# A Helical Minibinder on Tubulin-Specific Chaperone A

## The starting design and its seat

The target is tubulin-specific chaperone A from Helotiales, an order of fungi; the sequence used here may be one domain of the protein. Chaperone A is best known for helping β-tubulin on its way to the folded state.

Target sequence: MSFSSRASESPVHCPLRAPISTRHTTIPTRSPRALHRLYSEKSSADGLIESIQDQYAVARDEFEIASEETERQTAYAQADRNAAREELNKLKGMYDEALEGENGEEIQMRVGNRIRELDHAVQALEELAKRGD

The binder is a minibinder of 94 residues.

Starting design: QEEEEEEEEKYSDEQVIAIARQFIEDLLEIVEETGTDSPVELFRSLSSTQLKHFRRYLRNSRIKSLYKEFVRSELSPKLSRSFLRVLELVEANQ

A model of the two together, with the target as the first chain:
Amino acid sequence: MSFSSRASESPVHCPLRAPISTRHTTIPTRSPRALHRLYSEKSSADGLIESIQDQYAVARDEFEIASEETERQTAYAQADRNAAREELNKLKGMYDEALEGENGEEIQMRVGNRIRELDHAVQALEELAKRGD
Amino acid sequence: QEEEEEEEEKYSDEQVIAIARQFIEDLLEIVEETGTDSPVELFRSLSSTQLKHFRRYLRNSRIKSLYKEFVRSELSPKLSRSFLRVLELVEANQ
């Protein structure tokens, strides 16, 4: 049974790269200090981020179409604004659910600002349309 | 729970009319720019946004019916056939 568990004096040597302006990095020398972690924790956050980014692209595209049609005052403008709002709400639902998961802090850091900015942009477009501008 | 009871009333009557007319205006602009009324050429000349609008809004049966009605009543017979054929091409391509 002598798996390396006995050799698990896993060297924690220098994980703390004192970032003292070294010209050489030793990034690839980290030993497998697997802290018993579920192996794919990072891939779980990456999957959620990818799904959120895909939906963000959809909502962003709808916002840009709606913004152009609103500026041109075409017959599509209101319906396109509604479509953008629908995709944004779907995106926000995905984001809110992901925030409740174990990777919520990472997800907020990686995509939170852009979702907030799109939400503000859609709200501003809707307010502009109410004024008839 | 709350089913799709509101989906058939997604657009007001004013919107339905205005969107149906906008399709015709979009196609008439292409006719003016290209000098042709060939339905295949008109279909190929739709921008990606115009095609998205056609696909999205012509799924609504009220918009589609008004589009056909306006096309038949307001355009020459030849142009009417072309614009109705464009609708068929849009539906056949998704």
């Amino acid at each position: 049974m002598s798996f390396s568990s006995r050799a698990s004096e896993s060297p924690v040597h220098c994980p703390l790269r004192a970032p003292i302006s070294t010209r050489h990095t030793t990034i690839p020398t980290r030993s497998p200090r697997a802290l018993h972690r579920l192996y794919s924790e990072k891939s779980s956050a990456d999957g959620l981020i990818e799904s959120i980014q895909d939906q963000y692209a959809v909502a962003r595209d709808e916002f840009e179409i709606a913004s152009e049609e609103t500026e041109r005052q075409t017959a599509y403008a209101q319906a396109d604004r509604n479509a953008a709002r629908e995709e944004l709400n779907k995106l926000k639902g995905m984001y809110d659910e992901a925030l409740e998961g174990e990777n919520g802090e990472e997800i907020q850091m990686r995509v939170g600002n852009r979702i907030r900015e799109l939400d503000h942009a859609v709200q501003a477009l809707e307010e502009l349309a109410k004024r008839g501008d | 729970q709350e089913e799709e009871e509101e989906e058939e009333e997604k657009y007001s009557d004013e919107q339905v009319i205005a969107i149906a007319r906008q399709f015709i205006e979009d196609l008439l602009e292409i006719v003016e720019e290209t000098g042709t009324d060939s339905p295949v050429e008109l279909f190929r000349s739709l921008s990606s946004t115009q095609l998205k609008h056609f696909r999205r809004y012509l799924r609504n049966s009220r918009i589609k019916s008004l589009y056909k009605e306006f096309v038949r009543s307001e355009l020459s017979p030849k142009l009417s056939r072309s614009f109705l054929r464009v609708l068929e091409l849009v539906e056949a391509n998704q």

Every structure and every change in binding described below is a computer prediction, read from how a model scores the interface, and nothing has been measured. Whether any of these designs binds in reality is unknown.

The starting design meets the target with a loop near its N-terminus and with its helices 1 and 3. The centre of the contact is the target's Y76. From helix 1, the binder's I19, Q22 and F23 rest against that tyrosine, and D26 hydrogen-bonds to it. From helix 3, H53 and Y57 reach the same tyrosine and also hydrogen-bond to the target's D80. Around this centre the target is acidic. The binder's K52 forms salt bridges with D61 and E62 and lies against I65, R56 pairs with E62 and D80, and K10 in the loop pairs with E86. Beside K10, the binder's Y11 covers the target's A79.

In what follows, each design is compared with the template, meaning the best design so far. A substitution is carried forward only when its design replaces the template.

## Helix 1 against Y76

The first design carries Q22S + F23L, two neighbours on helix 1. In the starting design, Q22 hydrogen-bonds through its side chain to the backbone of the target's A75 and lies against A75 and Y76, while F23 rests on Y76. Both replacements are smaller. Computed binding goes up, and this design becomes the template. S22 and L23 now each make a backbone hydrogen bond to Y76 and touch its side chain, but the contact with A75 is gone. Because the substitutions arrive together, neither can be given the credit yet.

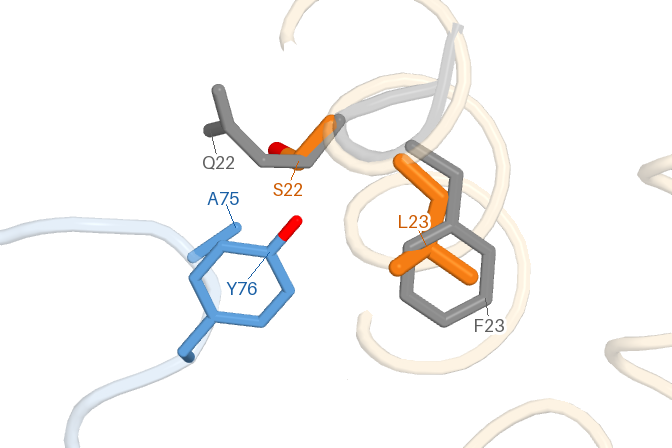
Q22S + F23L beside the target's A75 and Y76, with the old side chains in gray, the new ones in orange and the target's residues in blue. The close-ups each come from a single predicted structure, whose polar contacts are dashed; the discussion ignores those that don't recur across predictions.

The second design combines L23F + Y57L, returning phenylalanine to position 23 and changing helix 3 as well. In the template, L23 has the Y76 contacts just described. Y57 lies against the target's Y76 and A79 and hydrogen-bonds to D80, including its backbone. With both changes, computed binding goes down, and the template stays. F23 keeps the same kinds of contact as L23. L57 still covers Y76 and A79 but loses the hydrogen bonds to D80, probably because leucine has no polar group to offer. Elsewhere, K10 loses its salt bridge with E86, I19 moves from Y76 to A75, and Q15 gains a hydrogen bond to the target's Q78. The share owed to each substitution remains open.

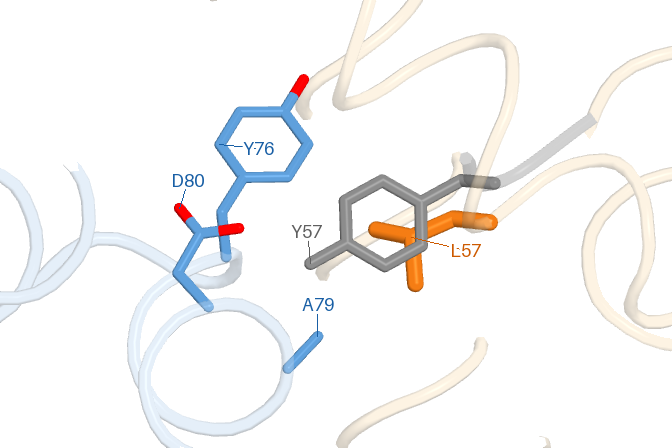
Y57L on the binder's helix 3, drawn with the target's Y76, A79 and D80.

Next comes I19V + K52I. I19 sits on helix 1 against Y76; K52, on helix 3, holds salt bridges with the target's D61 and E62 and lies along E62 and I65. Computed binding goes down, so both original residues stay in the template. V19 still touches Y76, whereas I52 keeps only I65. A likely reason is the lost positive charge, since isoleucine cannot pair with the acids, although the change at position 19 may also play a part.

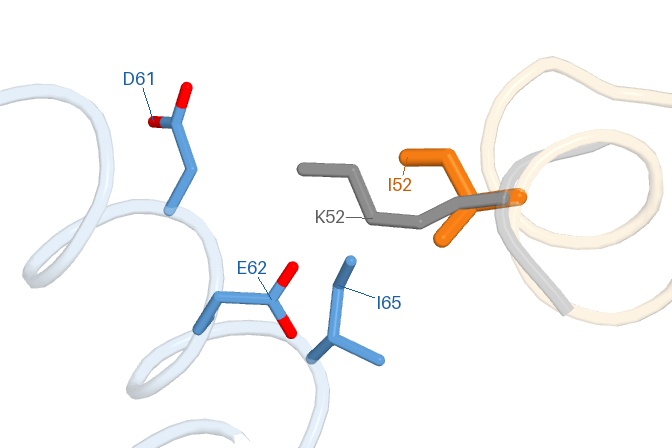
K52I facing the target's D61, E62 and I65.

The following design returns to position 23 with a single substitution, L23P. The leucine it replaces sits within helix 1, where it touches Y76 and hydrogen-bonds to it through its backbone. Computed binding goes down sharply, and L23 is kept. The model no longer settles on a pose it trusts, so there are no new contacts to interpret. Proline fits poorly in the middle of a helix, which probably disturbs the very segment that meets Y76.

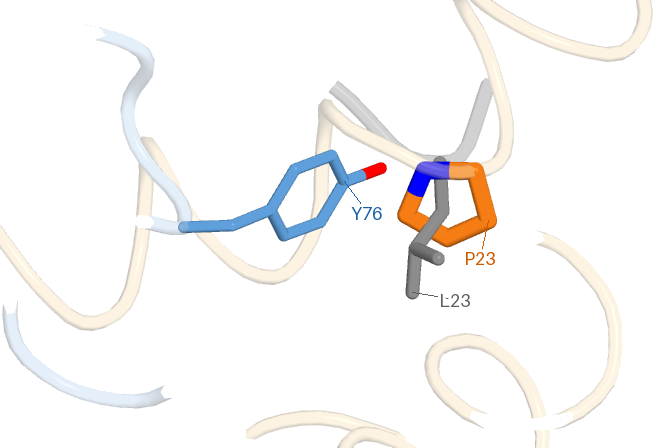
L23P laid onto the template's pose, beside the target's Y76.

A gentler change at the same position appears in E3D + L23M. E3, in the N-terminal loop, has no lasting contact with the target, and L23 has its familiar place on Y76. Computed binding goes down, and the template is unchanged. D3 touches nothing either, while M23 retains both the backbone hydrogen bond and the contact with Y76. The listed contacts therefore do not explain the loss, and the pairing prevents a firm assignment.

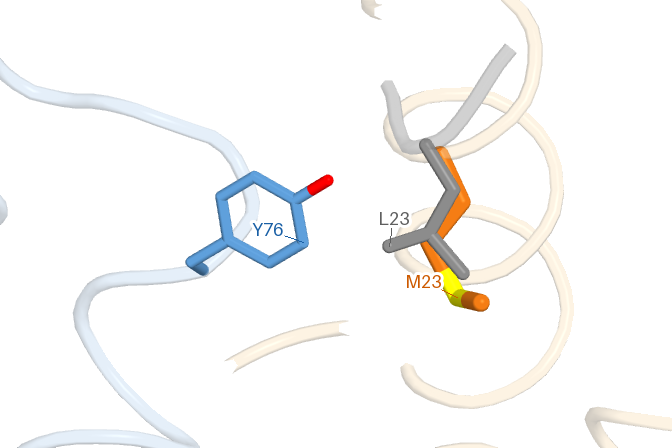
L23M against the target's Y76.

## The acidic flank and the ends of helix 1

K52I + H53Y changes two adjacent residues on helix 3. K52 pairs with the target's D61 and E62, as before. H53 lies against E69, Y76 and D80 and hydrogen-bonds to D80. Computed binding falls a long way, and neither substitution is kept. The model offers no reliable pose, so the fate of the individual contacts cannot be read. Loss of the lysine's charge beside an acidic surface is again a reasonable suspect, but the part played by H53Y is unresolved.

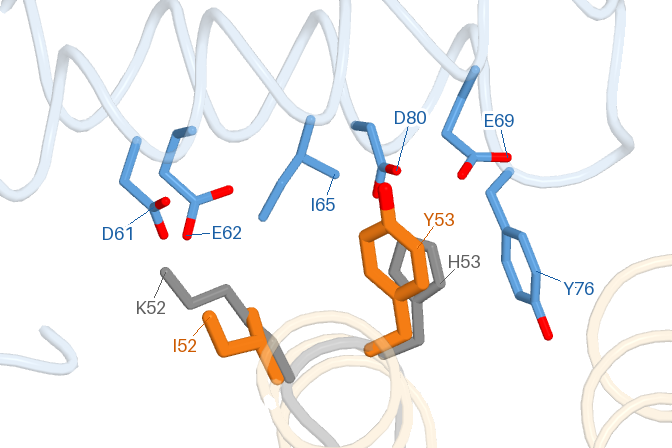
K52I + H53Y laid onto the template's pose, with the target's D61, E62, I65, E69, Y76 and D80.

Q15I + D26N works along helix 1. Q15 only grazes the target's Q78 and A79, while D26 hydrogen-bonds to Y76. The aspartate becomes its uncharged counterpart, and the glutamine becomes greasy. Computed binding drops heavily, and the template stands. I15 grazes Q78 alone, and N26 still hydrogen-bonds to Y76, yet the binder as a whole settles differently on the target. That move may matter more than either local contact, though nothing here shows which substitution causes it.

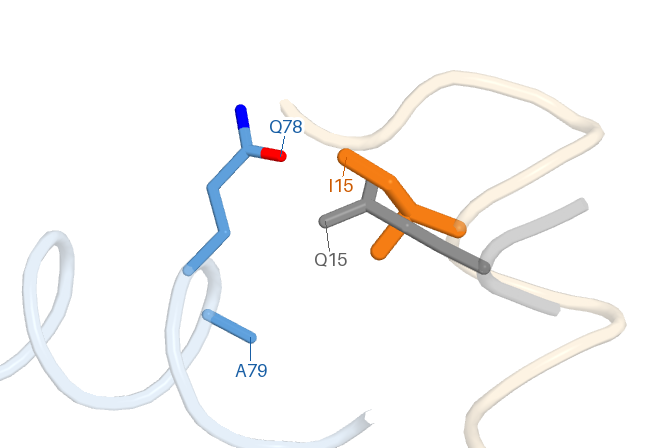
Q15I near the target's Q78 and A79.

S22Q revisits position 22 on its own, restoring the residue of the starting design while L23 stays in place. S22 has a backbone hydrogen bond to Y76 and a small contact surface on it. Computed binding goes up, and the design with Q22 becomes the template. Q22 now lies against both A75 and Y76, though the serine's backbone hydrogen bond is absent, and D26 gains contact with Y76 alongside its hydrogen bond. The longer side chain probably helps by covering more of the target. The template now differs from the starting design only by F23L.

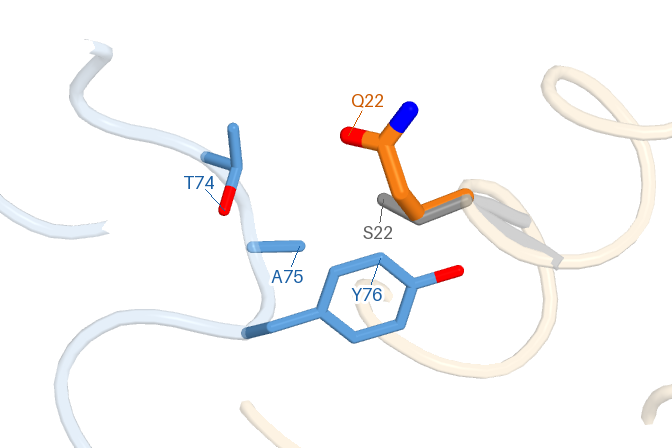
S22Q beside the target's T74, A75 and Y76.

L28K, also on helix 1, replaces a greasy residue with a charged one. L28 has no lasting contact with the target. Computed binding stays level, and the template keeps its leucine. K28 finds no partner either, which probably explains why so large a change in chemistry has so little effect.

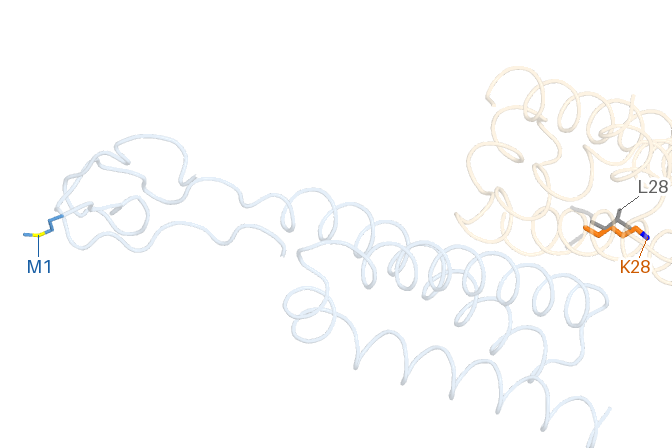
L28K, drawn with the target's M1.

L23M + E29Q tests methionine again, with a different companion. L23 rests on Y76; E29, further along helix 1, touches nothing on the target. Computed binding goes down, and the template is retained. M23 once more keeps the contacts of leucine, and Q29 remains clear of the target. Over on helix 3, K52 loses I65 and Y57 loses its hydrogen bond to the backbone of D80. These losses may contribute, but how the substitutions lead to them is not evident.

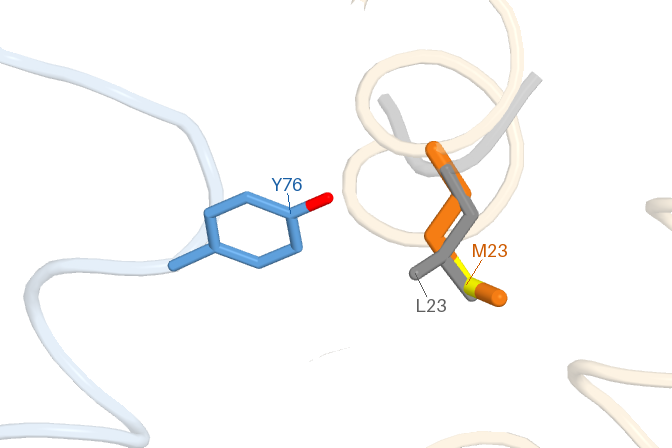
L23M against the target's Y76, in the design that also carries E29Q.

## R56 and Y57 on helix 3

A18R + R56Q places an arginine on helix 1 and removes one from helix 3. A18 only brushes the target's A75. R56 forms salt bridges with E62 and D80. Computed binding goes down by a large margin, and both original residues remain. R18 lies against A75, but Q56 does little more than skim D80 and A83, and K52 loses its salt bridge with D61. Glutamine is polar but uncharged, so it probably cannot replace the arginine's pairing with acids. Any cost from A18R is hidden within the pair.

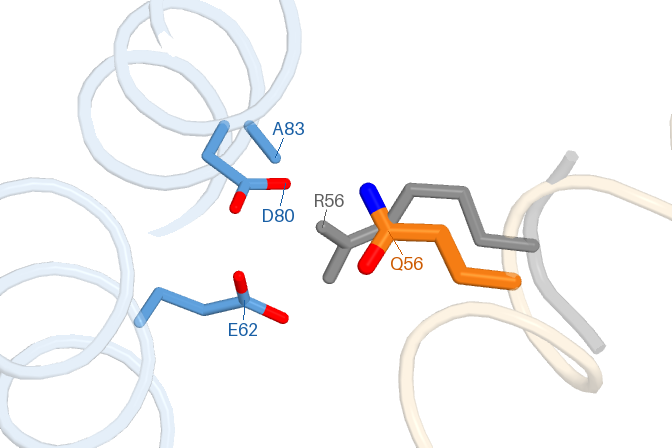
R56Q near the target's E62, D80 and A83.

R56I asks about the arginine alone. The residue being replaced still bridges E62 and D80. Computed binding goes down, and R56 stays. I56 has no lasting contact with the target at all. Here the substitution is isolated, and the likely reason is simple: a greasy side chain cannot answer the negative charges opposite it.

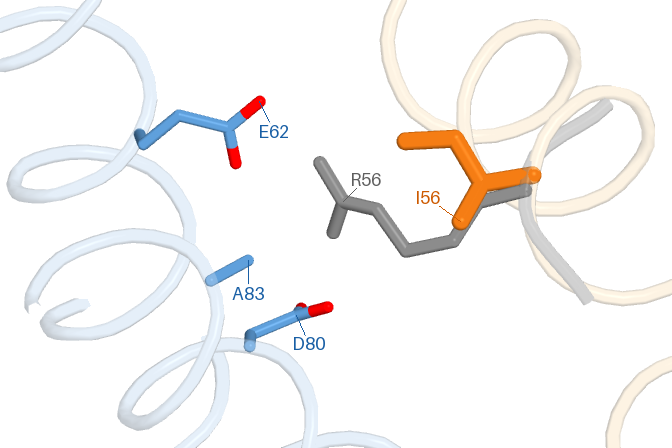
R56I, drawn with the target's E62, D80 and A83.

Q50E + Y57M returns to the tyrosine. Q50 does not engage the target, while Y57 covers Y76 and A79 and hydrogen-bonds to D80 and its backbone. Computed binding goes down, leaving the template as it was. E50 also stays out of contact. M57 holds on to Y76 and A79 but loses the hydrogen bonds to D80, as leucine did in the earlier pair; both lack tyrosine's hydroxyl, which is the probable link. Q15 gains a hydrogen bond to Q78, and the binder's T49 loses its contact with I65.

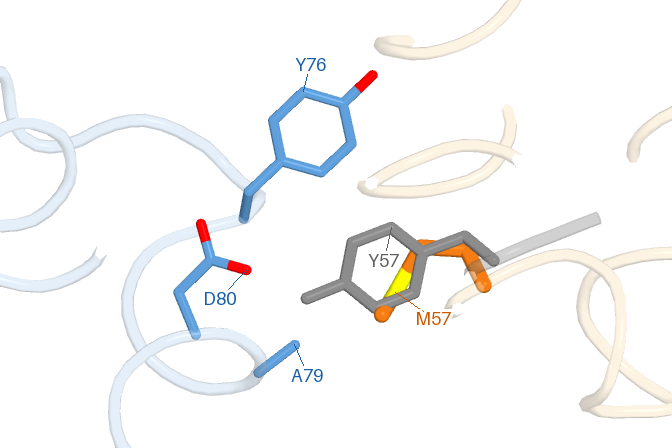
Y57M beside the target's Y76, A79 and D80.

## Position 23, the loop and the outer surfaces

L23R puts a long, charged side chain where leucine meets Y76. Computed binding falls steeply, and L23 is kept. No dependable pose emerges, so the arginine's contacts are unknown. Its charge and bulk are probably a poor match for a place that leucine fills by resting against an aromatic ring.

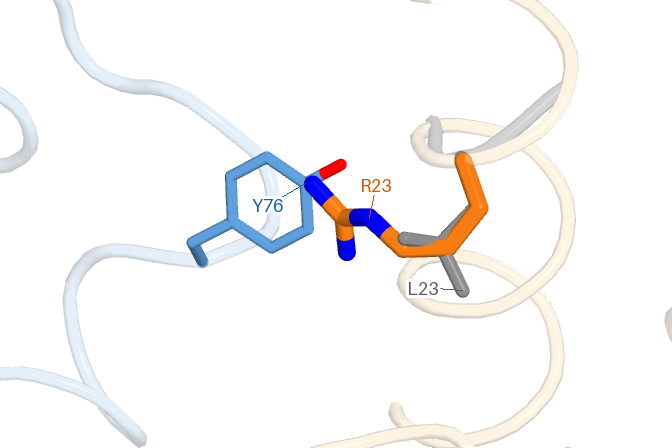
L23R laid onto the template's pose, beside the target's Y76.

K10Q + E32D pairs a loop residue with one on helix 1. K10 forms a salt bridge with the target's E86; E32 has no steady partner. Computed binding is essentially unchanged, and the template remains. Q10 no longer engages the target, and D32 is equally idle. The salt bridge at E86 therefore seems to add little to the prediction, unless the two substitutions offset each other.

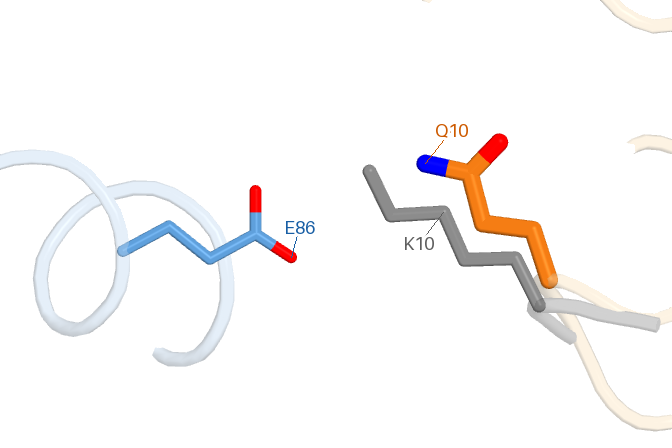
K10Q near the target's E86.

E29K reverses the charge at a helix 1 position that does not contact the target. Computed binding holds steady, and E29 stays in the template. K29 makes no lasting contact either, so the interface probably has little to register.

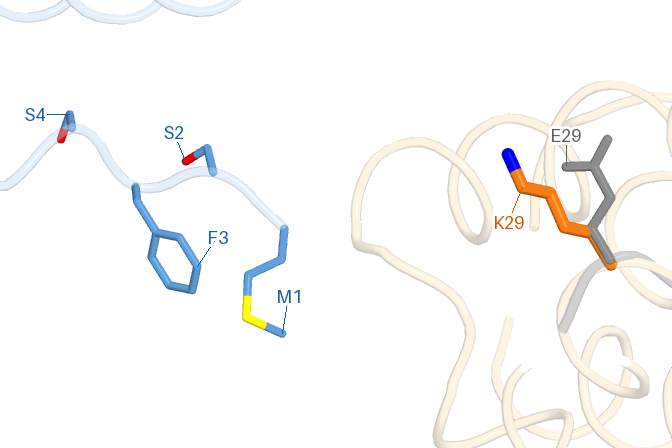
E29K, drawn with the target's M1, S2, F3 and S4.

L28K + R56K joins a substitution already seen alone to a conservative one on helix 3. L28 is out of contact, and R56 bridges E62 and D80. Computed binding goes down, and the template is kept. K56 preserves the salt bridges with E62 and D80, but K52 loses its own with E62 and its contact with I65. Since L28K alone leaves the prediction level, R56K is the likelier cause. Positive charge at position 56 is evidently not the whole story, and the disturbed K52 may be part of it.

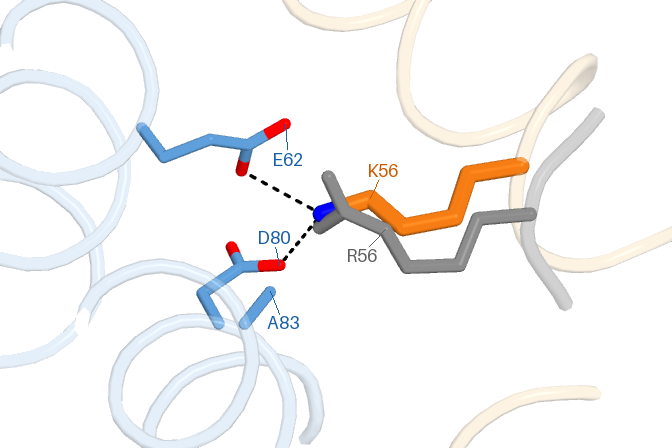
R56K facing the target's E62, D80 and A83.

L28K + L79N combines the same helix 1 change with one on helix 5. Neither leucine has a lasting contact with the target. Computed binding is about the same, and the template does not change. K28 and N79 also remain free of the target, consistent with positions outside the working interface.

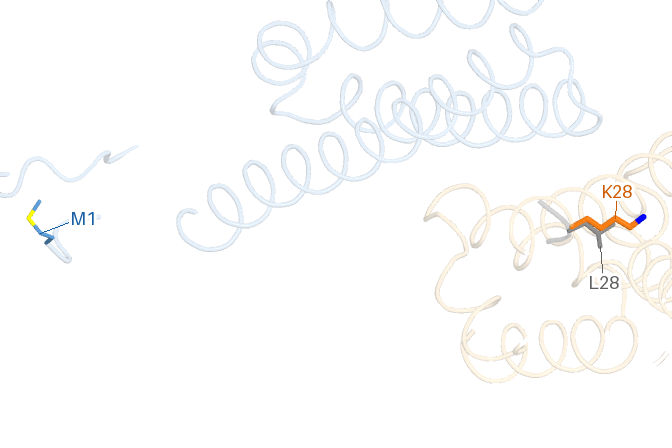
L28K, drawn with the target's M1, in the design that also carries L79N.

## The final complex

The best design overall is the template established by S22Q.

Final design: QEEEEEEEEKYSDEQVIAIARQLIEDLLEIVEETGTDSPVELFRSLSSTQLKHFRRYLRNSRIKSLYKEFVRSELSPKLSRSFLRVLELVEANQ

It differs from the starting design by F23L alone, and its computed binding is far higher. That comparison isolates the substitution: with Q22 in place, leucine is strongly favored over phenylalanine. L23 adds a backbone hydrogen bond to Y76, although the contacts may not account for the whole gain.

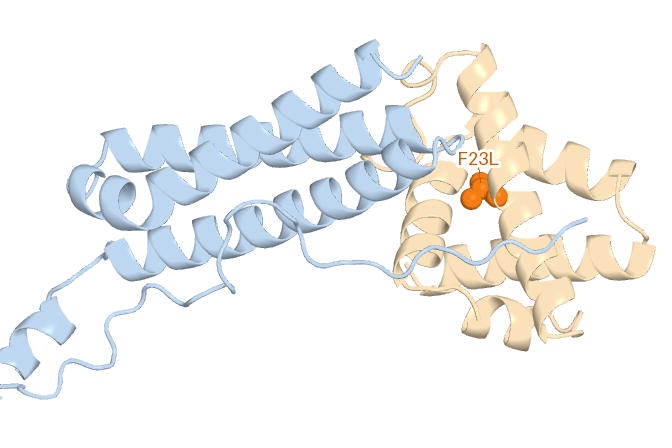
The whole final complex, target in pale blue and binder in pale orange, with the side chain that differs from the starting design as orange spheres.

## What this target wants from a binder

The predictions favor a binder that surrounds the target's Y76 and answers the acids beside it. Position 23 is the most exacting. It favors leucine, a compact greasy side chain on a sound helix. Proline and arginine are each strongly disfavored there, and methionine appears only in weaker designs, though always with a companion. Next to it, position 22 favors glutamine over serine, probably for its reach across A75 and Y76.

On helix 3, position 56 favors arginine. Isoleucine alone costs predicted binding, glutamine does badly in a pair, and even lysine seems inferior. Position 57 favors tyrosine, which joins an aromatic face for Y76 and A79 to a hydrogen-bonding group for D80; leucine and methionine keep only the first, though both were tried in pairs. Lysine at position 52 suits D61 and E62, and isoleucine there accompanies losses in both of its pairs. H53, D26, Q15 and I19 are sensible to keep, but their separate worth is untested.

Away from this core, the predictions are tolerant. Positions 28 and 29 accept lysine, and changes at 10, 32 and 79 pass without visible cost in their pairs. What to avoid is a helix breaker or a charge at position 23, and the loss of positive charge opposite E62 and D80.